Biochemist: A tryptophan sits on a glutamate-rich helix of our target, a DUF2750 domain-containing protein from Bacteroidota. The binder is a nanobody, and numbering runs sequentially along each chain.

Target: MSKLNFEKMGDNERYAFLIESAVKNREIWLLKATEGMYAMLEDDNGNQYIPVWPEMKAAADYANDGWEDYTTDRMGIGEYLEWMNELDEDKILVAAFPITGKPIIPINPKVIKEHISNEMNAD

Starting nanobody: QVQLVESGGGLVRTGGSLRLSCAASGSDAKFYFAKWYRQAPGLQREWIATIGRSGGTFYASSVEGRFTGSRENEETVYLYLNNLEPEDTAVYYCEVFNRRSFRFYWGQGTQVTVSS

Predicted complex (target, then binder):
Amino acid sequence: MSKLNFEKMGDNERYAFLIESAVKNREIWLLKATEGMYAMLEDDNGNQYIPVWPEMKAAADYANDGWEDYTTDRMGIGEYLEWMNELDEDKILVAAFPITGKPIIPINPKVIKEHISNEMNAD
Amino acid sequence: QVQLVESGGGLVRTGGSLRLSCAASGSDAKFYFAKWYRQAPGLQREWIATIGRSGGTFYASSVEGRFTGSRENEETVYLYLNNLEPEDTAVYYCEVFNRRSFRFYWGQGTQVTVSS
């Protein structure tokens, strides 16, 4: 999918695409700084979000729009699900498939884990 | 300040075994997950294993069944290398994702050499 096609998707479509792609490709994409941090978004209330993308290109496109010190990082879906258990304990949220200029799609780690797991079991 | 040290590398014959250790120390050294990588001379760094904070383990197909990761506590993981082959010769690196700072730390690497 091209950058422009993703920008036309509504929030529900982007979220569904993220879940379906994660299961189909058995991977999820993050941004990681050369100096050793995952990208973290923060809202005005101080809530912290780890952004994730369905494809390397989508993550790279986001990095090119203000996160140029970050590169794409692949995580296998099993690794990601295990990590989501831990994030919930630490009150860190997920930003599902962010697009520059659009509002964050916030999701609880346990909820995205459940949705990915259900999609894996449906097929 | 967190310090990360890999150890346990060495010279071993084909079919042998080693235990690698990855230990974080310092203030607030606890980590979420640890990843093991290796790099042979002239090759790109290769991910080989991930050990989650709750003990879940994940492996690259090249080592699955032969290598076993485990977690002693929130600051230390091991990688057991079994049935070693000359192709496993590499510097082995540990990368941890620190829980407090939300930063990755790397060790200096530990050399594993497998002779015929």
């Amino acid at each position: 999918m091209s950058k422009l096609n993703f920008e036309k998707m509504g929030d529900n479509e982007r979220y569904a695409f993220l879940i379906e792609s994660a299961v189909k490709n058995r991977e999820i994409w993050l941004l990681k700084a050369t100096e050793g941090m995952y990208a973290m978004l923060e809202d005005d209330n101080g809530n912290q979000y780890i952004p994730v993308w369905p494809e390397m290109k989508a993550a790279a496109d986001y990095a090119n729009d203000g996160w140029e010190d970050y590169t794409t990082d692949r995580m296998g879906i099993g690794e990601y699900l295990e990590w989501m258990n831990e994030l919930d304990e630490d009150k860190i949220l997920v930003a599902a498939f962010p697009i520059t200029g659009k509002p964050i799609i916030p999701i609880n780690p346990k909820v995205i884990k459940e949705h990915i797991s259900n999609e894996m079991n449906a097929d | 300040q967190v310090q990360l040290v890999e150890s346990g590398g060495g010279l071993v014959r084909t079919g042998g075994s080693l235990r690698l250790s990855c230990a974080a120390s310092g203030s607030d050294a606890k980590f979420y997950f640890a990843k093991w990588y290796r790099q042979a001379p002239g090759l790109q760094r290769e991910w080989i294993a991930t050990i989650g904070r709750s003990g879940g383990t994940f492996y690259a197909s090249s080592v699955e069944g032969r290598f076993t990761g485990s977690r002693e506590n929130e600051e230390t993981v091991y990688l057991y290398l079994n049935n070693l082959e000359p192709e496993d010769t590499a510097v082995y690196y540990c990368e941890v994702f620190n829980r407090r700072s939300f930063r990755f730390y790397w060790g200096q690497g530990t050399q594993v050499t497998v002779s015929s």

Structural biologist: Every structure and binding verdict here comes from computation, with nothing measured. Each round mutates the working design, the best nanobody so far. The starting one has no reliably predicted position on the target.

Biochemist: Is F104L, in CDR3, a predicted upgrade?

Structural biologist: No, a downgrade. Leucine keeps the position hydrophobic but gives up the ring. Neither version docks convincingly, so contacts cannot tell us why.

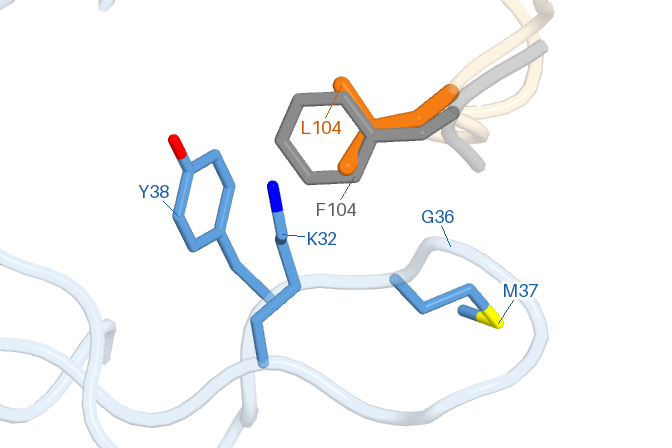
F104L near target K32, G36, M37 and Y38, with the old side chain gray, the new one orange and target residues blue. Dashes in these pictures mark polar contacts in a single prediction; the text goes by what most predictions agree on, which may be fewer bonds.

Biochemist: True or false: F33L, in CDR1, strengthens predicted binding.

Structural biologist: False; it gets weaker. This is another ring traded for a smaller, branched side chain, again without a trustworthy placement to interpret.

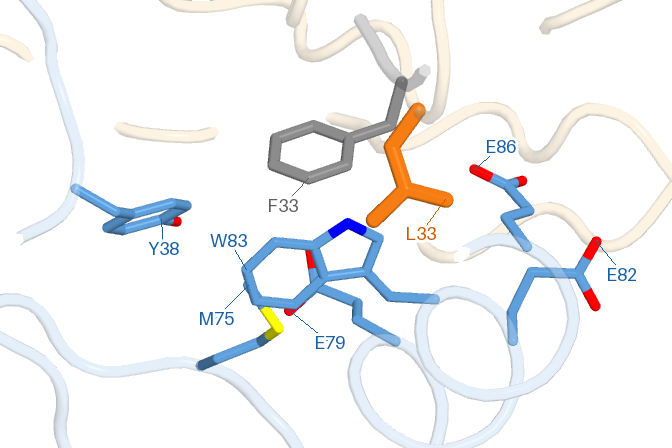
F33L with target Y38, M75, W83 and nearby glutamates.

Biochemist: Does T50N, in CDR2, show enhanced predicted affinity?

Structural biologist: No, diminished. An amide replaces threonine's hydroxyl and methyl, but the docking remains too uncertain to explain the loss. We still have the starting sequence.

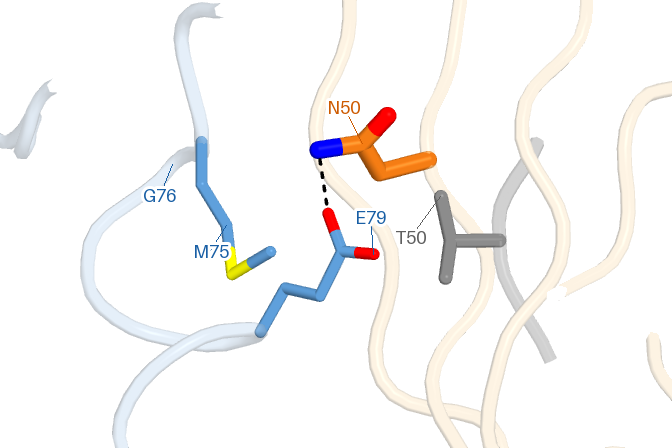
T50N with target M75, G76 and E79.

Biochemist: Is F97L, in CDR3, an upgrade in the model?

Structural biologist: Yes, an upgrade, and it becomes the working design. The nanobody now has a credible placement, with L97 against the target's Y38 and W83. Perhaps leucine fits beside those rings more easily than phenylalanine does.

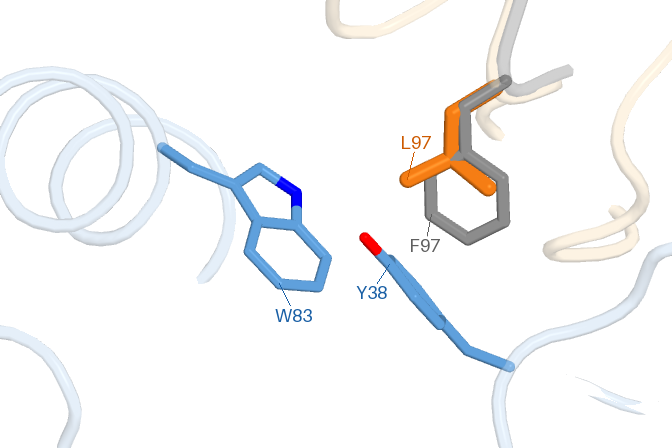
F97L with target Y38 and W83.

Biochemist: True or false: K30G/G52S strengthens computed binding.

Structural biologist: True, it improves, and both mutations stay. Position 30, in CDR1, makes no lasting contact either way. In CDR2, glycine only grazed the target's E82 and E86, whereas S52 rests against E82. That glutamate also trades hydrogen bonds to the backbone of nanobody S54 and G56 for one to the S54 side chain. The visible changes are in CDR2, but we cannot divide the credit.

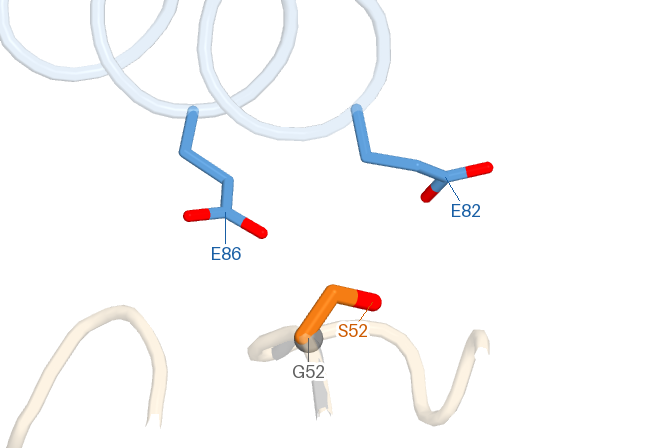
G52S with target E82 and E86.

Biochemist: Does K35E, in CDR1, raise the expected affinity?

Structural biologist: No, it drops sharply. Lysine only brushed the target's R74 and E79, yet with glutamate the docking becomes unreliable. Reversing a charge beside so acidic a surface plausibly causes repulsion.

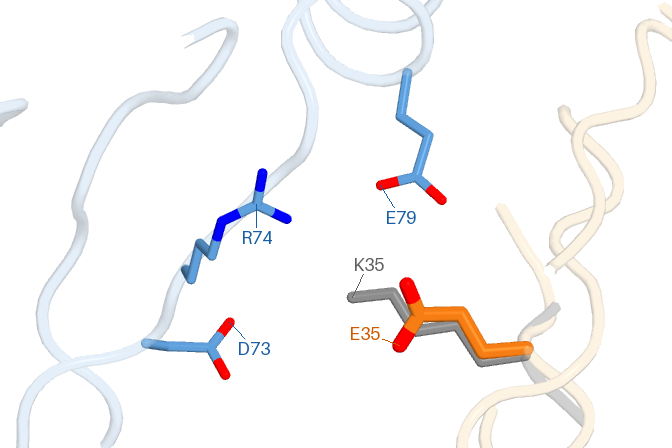
K35E with target D73, R74 and E79.

Biochemist: Is S52D/F102Y a predicted upgrade?

Structural biologist: No, a large downgrade, with no dependable placement left. S52 lay against the target's E82, where aspartate would bring like charges together. F102, in CDR3, sat among the target's Y38, M40, I50, W83, L87 and I92, a hydrophobic pocket where a hydroxyl might be costly to bury. Either or both could be responsible.

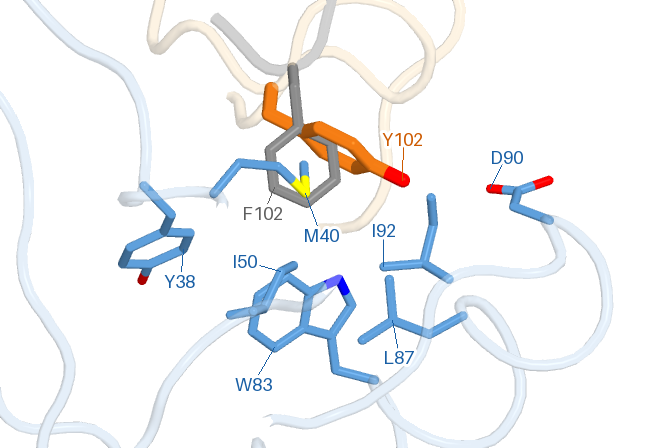
F102Y with target Y38, M40, I50, W83, L87, D90 and I92.

Biochemist: True or false: G56S, in CDR2, strengthens modelled binding.

Structural biologist: True, it improves, so S56 joins the working design. Glycine had no stable contact, while serine touches the target's E82 and hydrogen-bonds to it. A small hydroxyl donor seems well suited to that carboxylate. Meanwhile, nanobody R99 takes over a salt bridge to target E89 from R53, which also loses a backbone hydrogen bond to target E86.

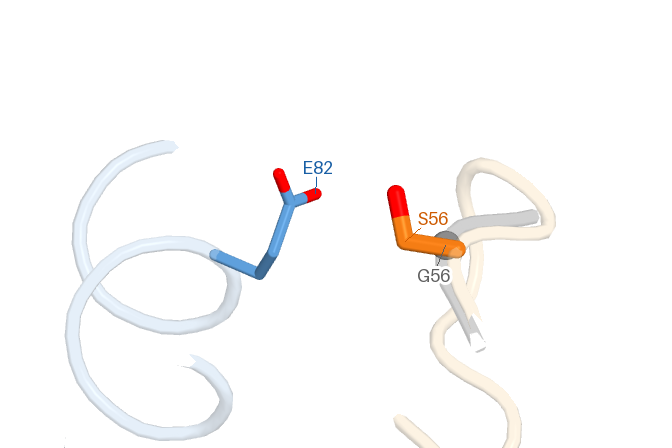
G56S with target E82.

Biochemist: Does Y32R, in CDR1, show enhanced predicted affinity?

Structural biologist: No, diminished. Tyrosine lay across the target's W83, E86, L87 and D90, hydrogen-bonding to D90. Arginine forms salt bridges to E86 and D90 but leaves W83 and L87. Nanobody R99 loses its bridges to target E89 and D90, and L97 loses target Y38. The new charge seems to compete with R99 while sacrificing hydrophobic contact.

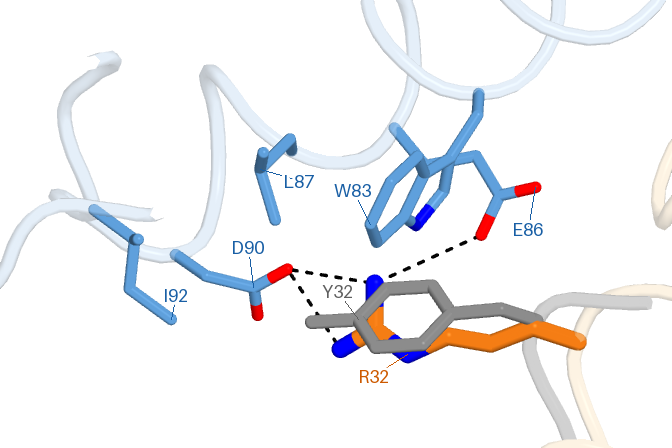
Y32R with target W83, E86, L87, D90 and I92.

Biochemist: Is F58Y/L97F an upgrade by prediction?

Structural biologist: No, a steep downgrade. F58, in CDR2, lay against the target's G78, E79 and E82; tyrosine keeps the first two and hydrogen-bonds to E82. The restored F97 touches target Y38 and W83, as leucine did. Nanobody S52 gains a hydrogen bond to E82, but S56 no longer nestles against it, and F102 loses W83. The earlier result at 97 makes that reversal a suspect, though F58Y is not tested alone.

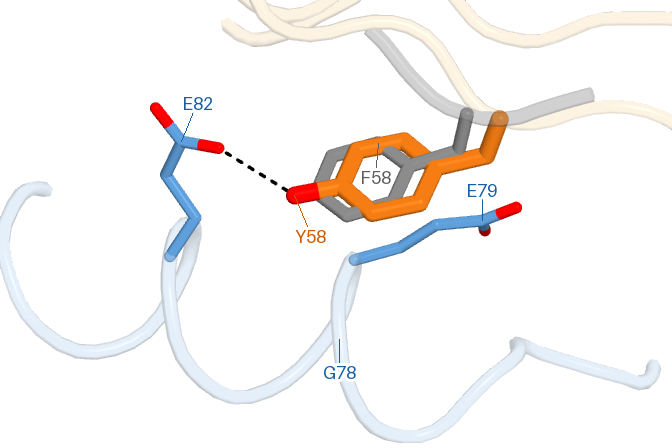
F58Y with target G78, E79 and E82.

Biochemist: True or false: R53Y, in CDR2, strengthens predicted binding.

Structural biologist: True, it improves, and we carry Y53 forward. Both side chains lean on the target's E86, so the gain may be indirect. Nanobody S52 adds a hydrogen bond to target E82 and R99 settles against E86, although F33 loses target Y38. Arginine had already lost its salt bridge here, so its charge may have been dispensable.

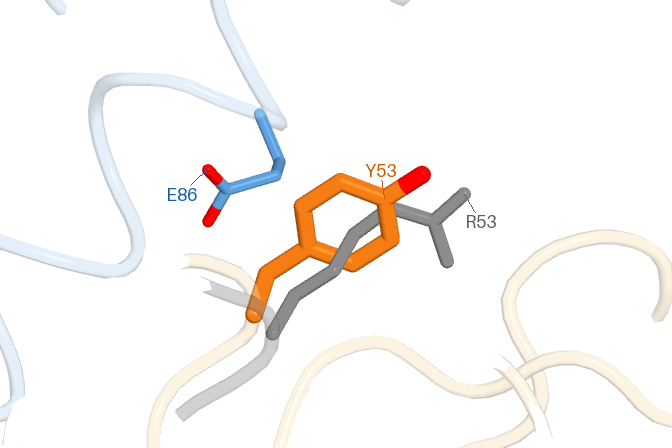
R53Y with target E86.

Biochemist: Does S52R enhance computed affinity over the working design?

Structural biologist: No, it is greatly diminished. Arginine reaches the target's E82 and W83 and forms a salt bridge with E86, but serine's hydrogen bond to E82 is gone. Nanobody F33, Y53 and S56 lose their close fit with W83, E86 and E82, respectively. Despite new contacts from nanobody Y32, F33 and R99, the long side chain probably crowds its neighbours.

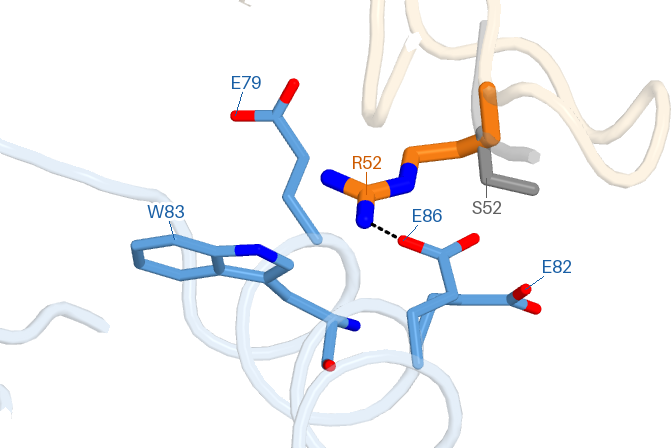
S52R with target E79, E82, W83 and E86.

Biochemist: Is F102H a predicted upgrade?

Structural biologist: No, a major downgrade. Histidine keeps the target's M40 and I92 but loses I50, W83 and L87. A smaller, more polar ring seems a poor match for this hydrophobic pocket.

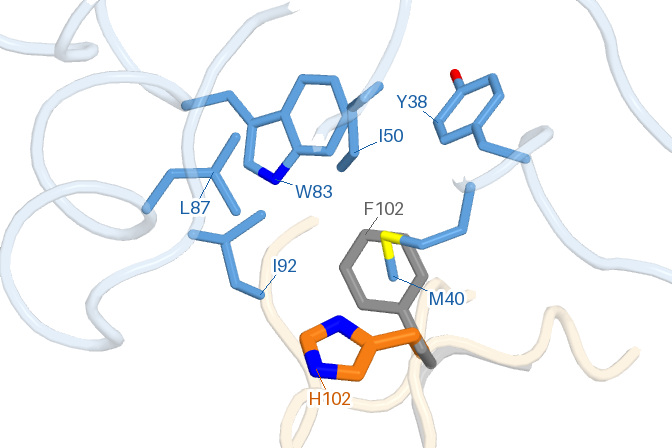
F102H with target Y38, M40, I50, W83, L87 and I92.

Biochemist: True or false: F58L strengthens binding in the model.

Structural biologist: False; it gets much weaker. Phenylalanine covered the target's G78, E79 and E82, and with leucine the placement is no longer trustworthy. A flat ring may lie over the helix at that glycine in a way a branched chain cannot.

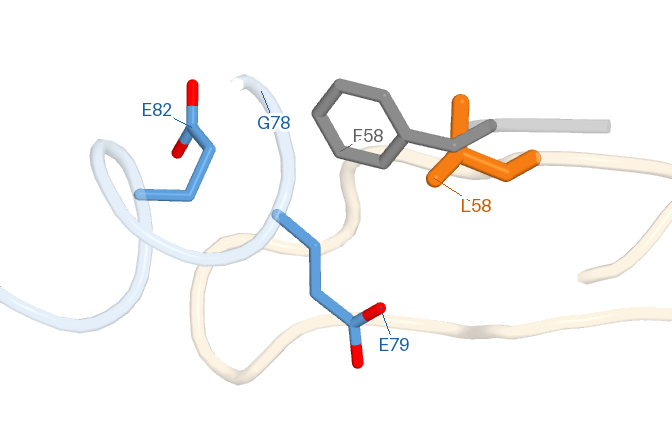
F58L with target G78, E79 and E82.

Biochemist: Does F33Y show enhanced expected affinity?

Structural biologist: No, diminished. Tyrosine keeps phenylalanine's contacts with the target's M75 and W83 and adds a hydrogen bond to Y38, but nanobody S52 loses its bond to target E82. Accommodating the hydroxyl may shift the interface. With leucine also worse earlier, a plain aromatic ring looks preferable.

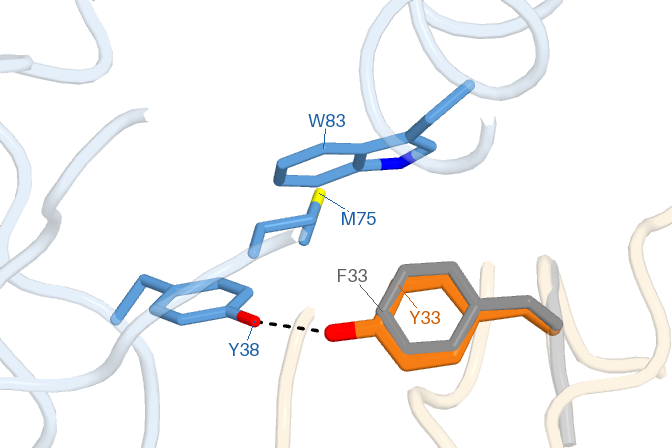
F33Y with target Y38, M75 and W83.

Biochemist: Is F104R an upgrade, as computed?

Structural biologist: No, a severe downgrade. F104 lay along the target's K32, G36, M37 and Y38, with a backbone-to-backbone hydrogen bond to G36. With arginine, the docking turns uncertain. A positive charge near K32 may hurt, but since leucine also fared worse, the ring itself probably matters.

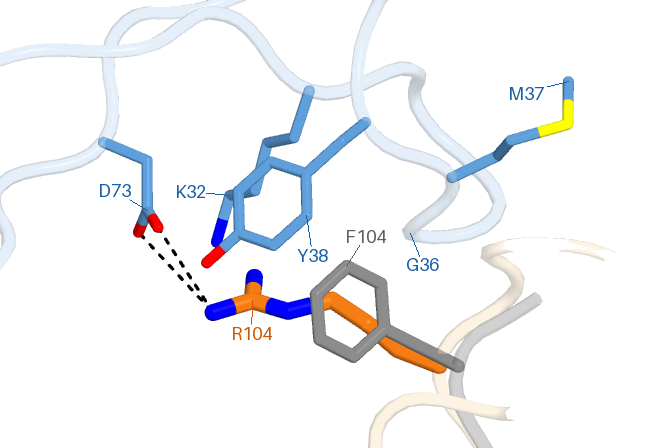
F104R with target K32, G36, M37, Y38 and D73.

Biochemist: True or false: S52G/Y53R strengthens predicted binding.

Structural biologist: False; it gets far weaker. Both positions return to their starting residues. G52 gives up serine's contact and hydrogen bond with the target's E82, and nanobody S56 lets go of E82 too. R53 still touches target E86 and bridges to E89, but nanobody R99 slips off E86. The serines may support each other, though this pair cannot isolate that effect.

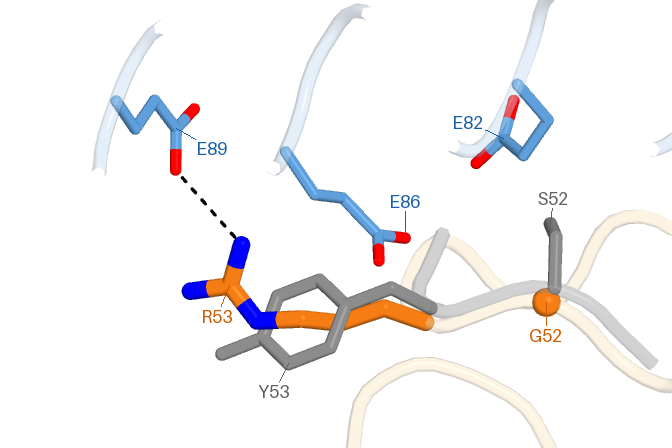
S52G/Y53R with target E82, E86 and E89.

Biochemist: Which design comes out best overall?

Structural biologist: The one carrying K30G/G52S/R53Y/G56S/F97L. It is predicted to bind far better than the start, with a confidently modelled interface.

Final nanobody: QVQLVESGGGLVRTGGSLRLSCAASGSDAGFYFAKWYRQAPGLQREWIATISYSGSTFYASSVEGRFTGSRENEETVYLYLNNLEPEDTAVYYCEVLNRRSFRFYWGQGTQVTVSS

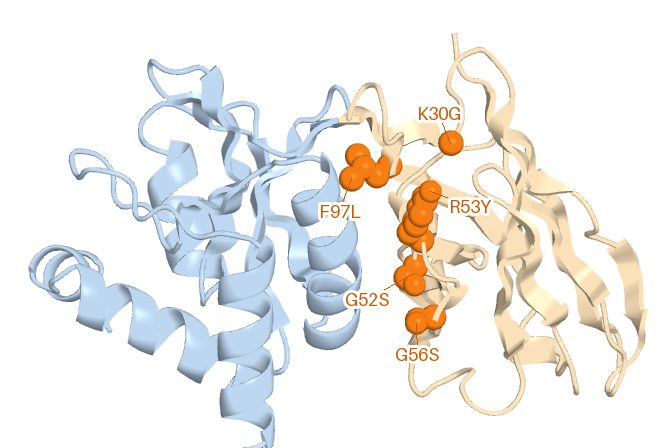
The final complex, with the target pale blue, the nanobody pale orange and side chains that differ from the start as orange spheres.

Biochemist: So what does this target want from a binder?

Structural biologist: The predictions favor hydrophobic side chains around the target's W83: binder F102 in the pocket, F33 beside target M75, L97 beside target Y38, and Y32, whose hydroxyl reaches target D90. On the flanks, they favor binder F104 along the target's G36 to Y38 and F58 over its G78.

On the acidic helix, they favor small hydroxyl donors, with binder S52, S54 and S56 bonding to target E82 and T50 to target E79. Binder Y53 rests on target E86. The final model's salt bridges run from binder R99 to target E89 and D90, and from binder E95 to target K32, though neither binder position is varied here.

They disfavor glutamate at binder position 35, a more polar ring at 102, and leucine at 33, 58 or 104. Nor does an acidic target welcome arginine everywhere: at 32 and 52 it makes salt bridges yet lowers predicted binding. A new polar contact seems worth having only when the surrounding fit survives.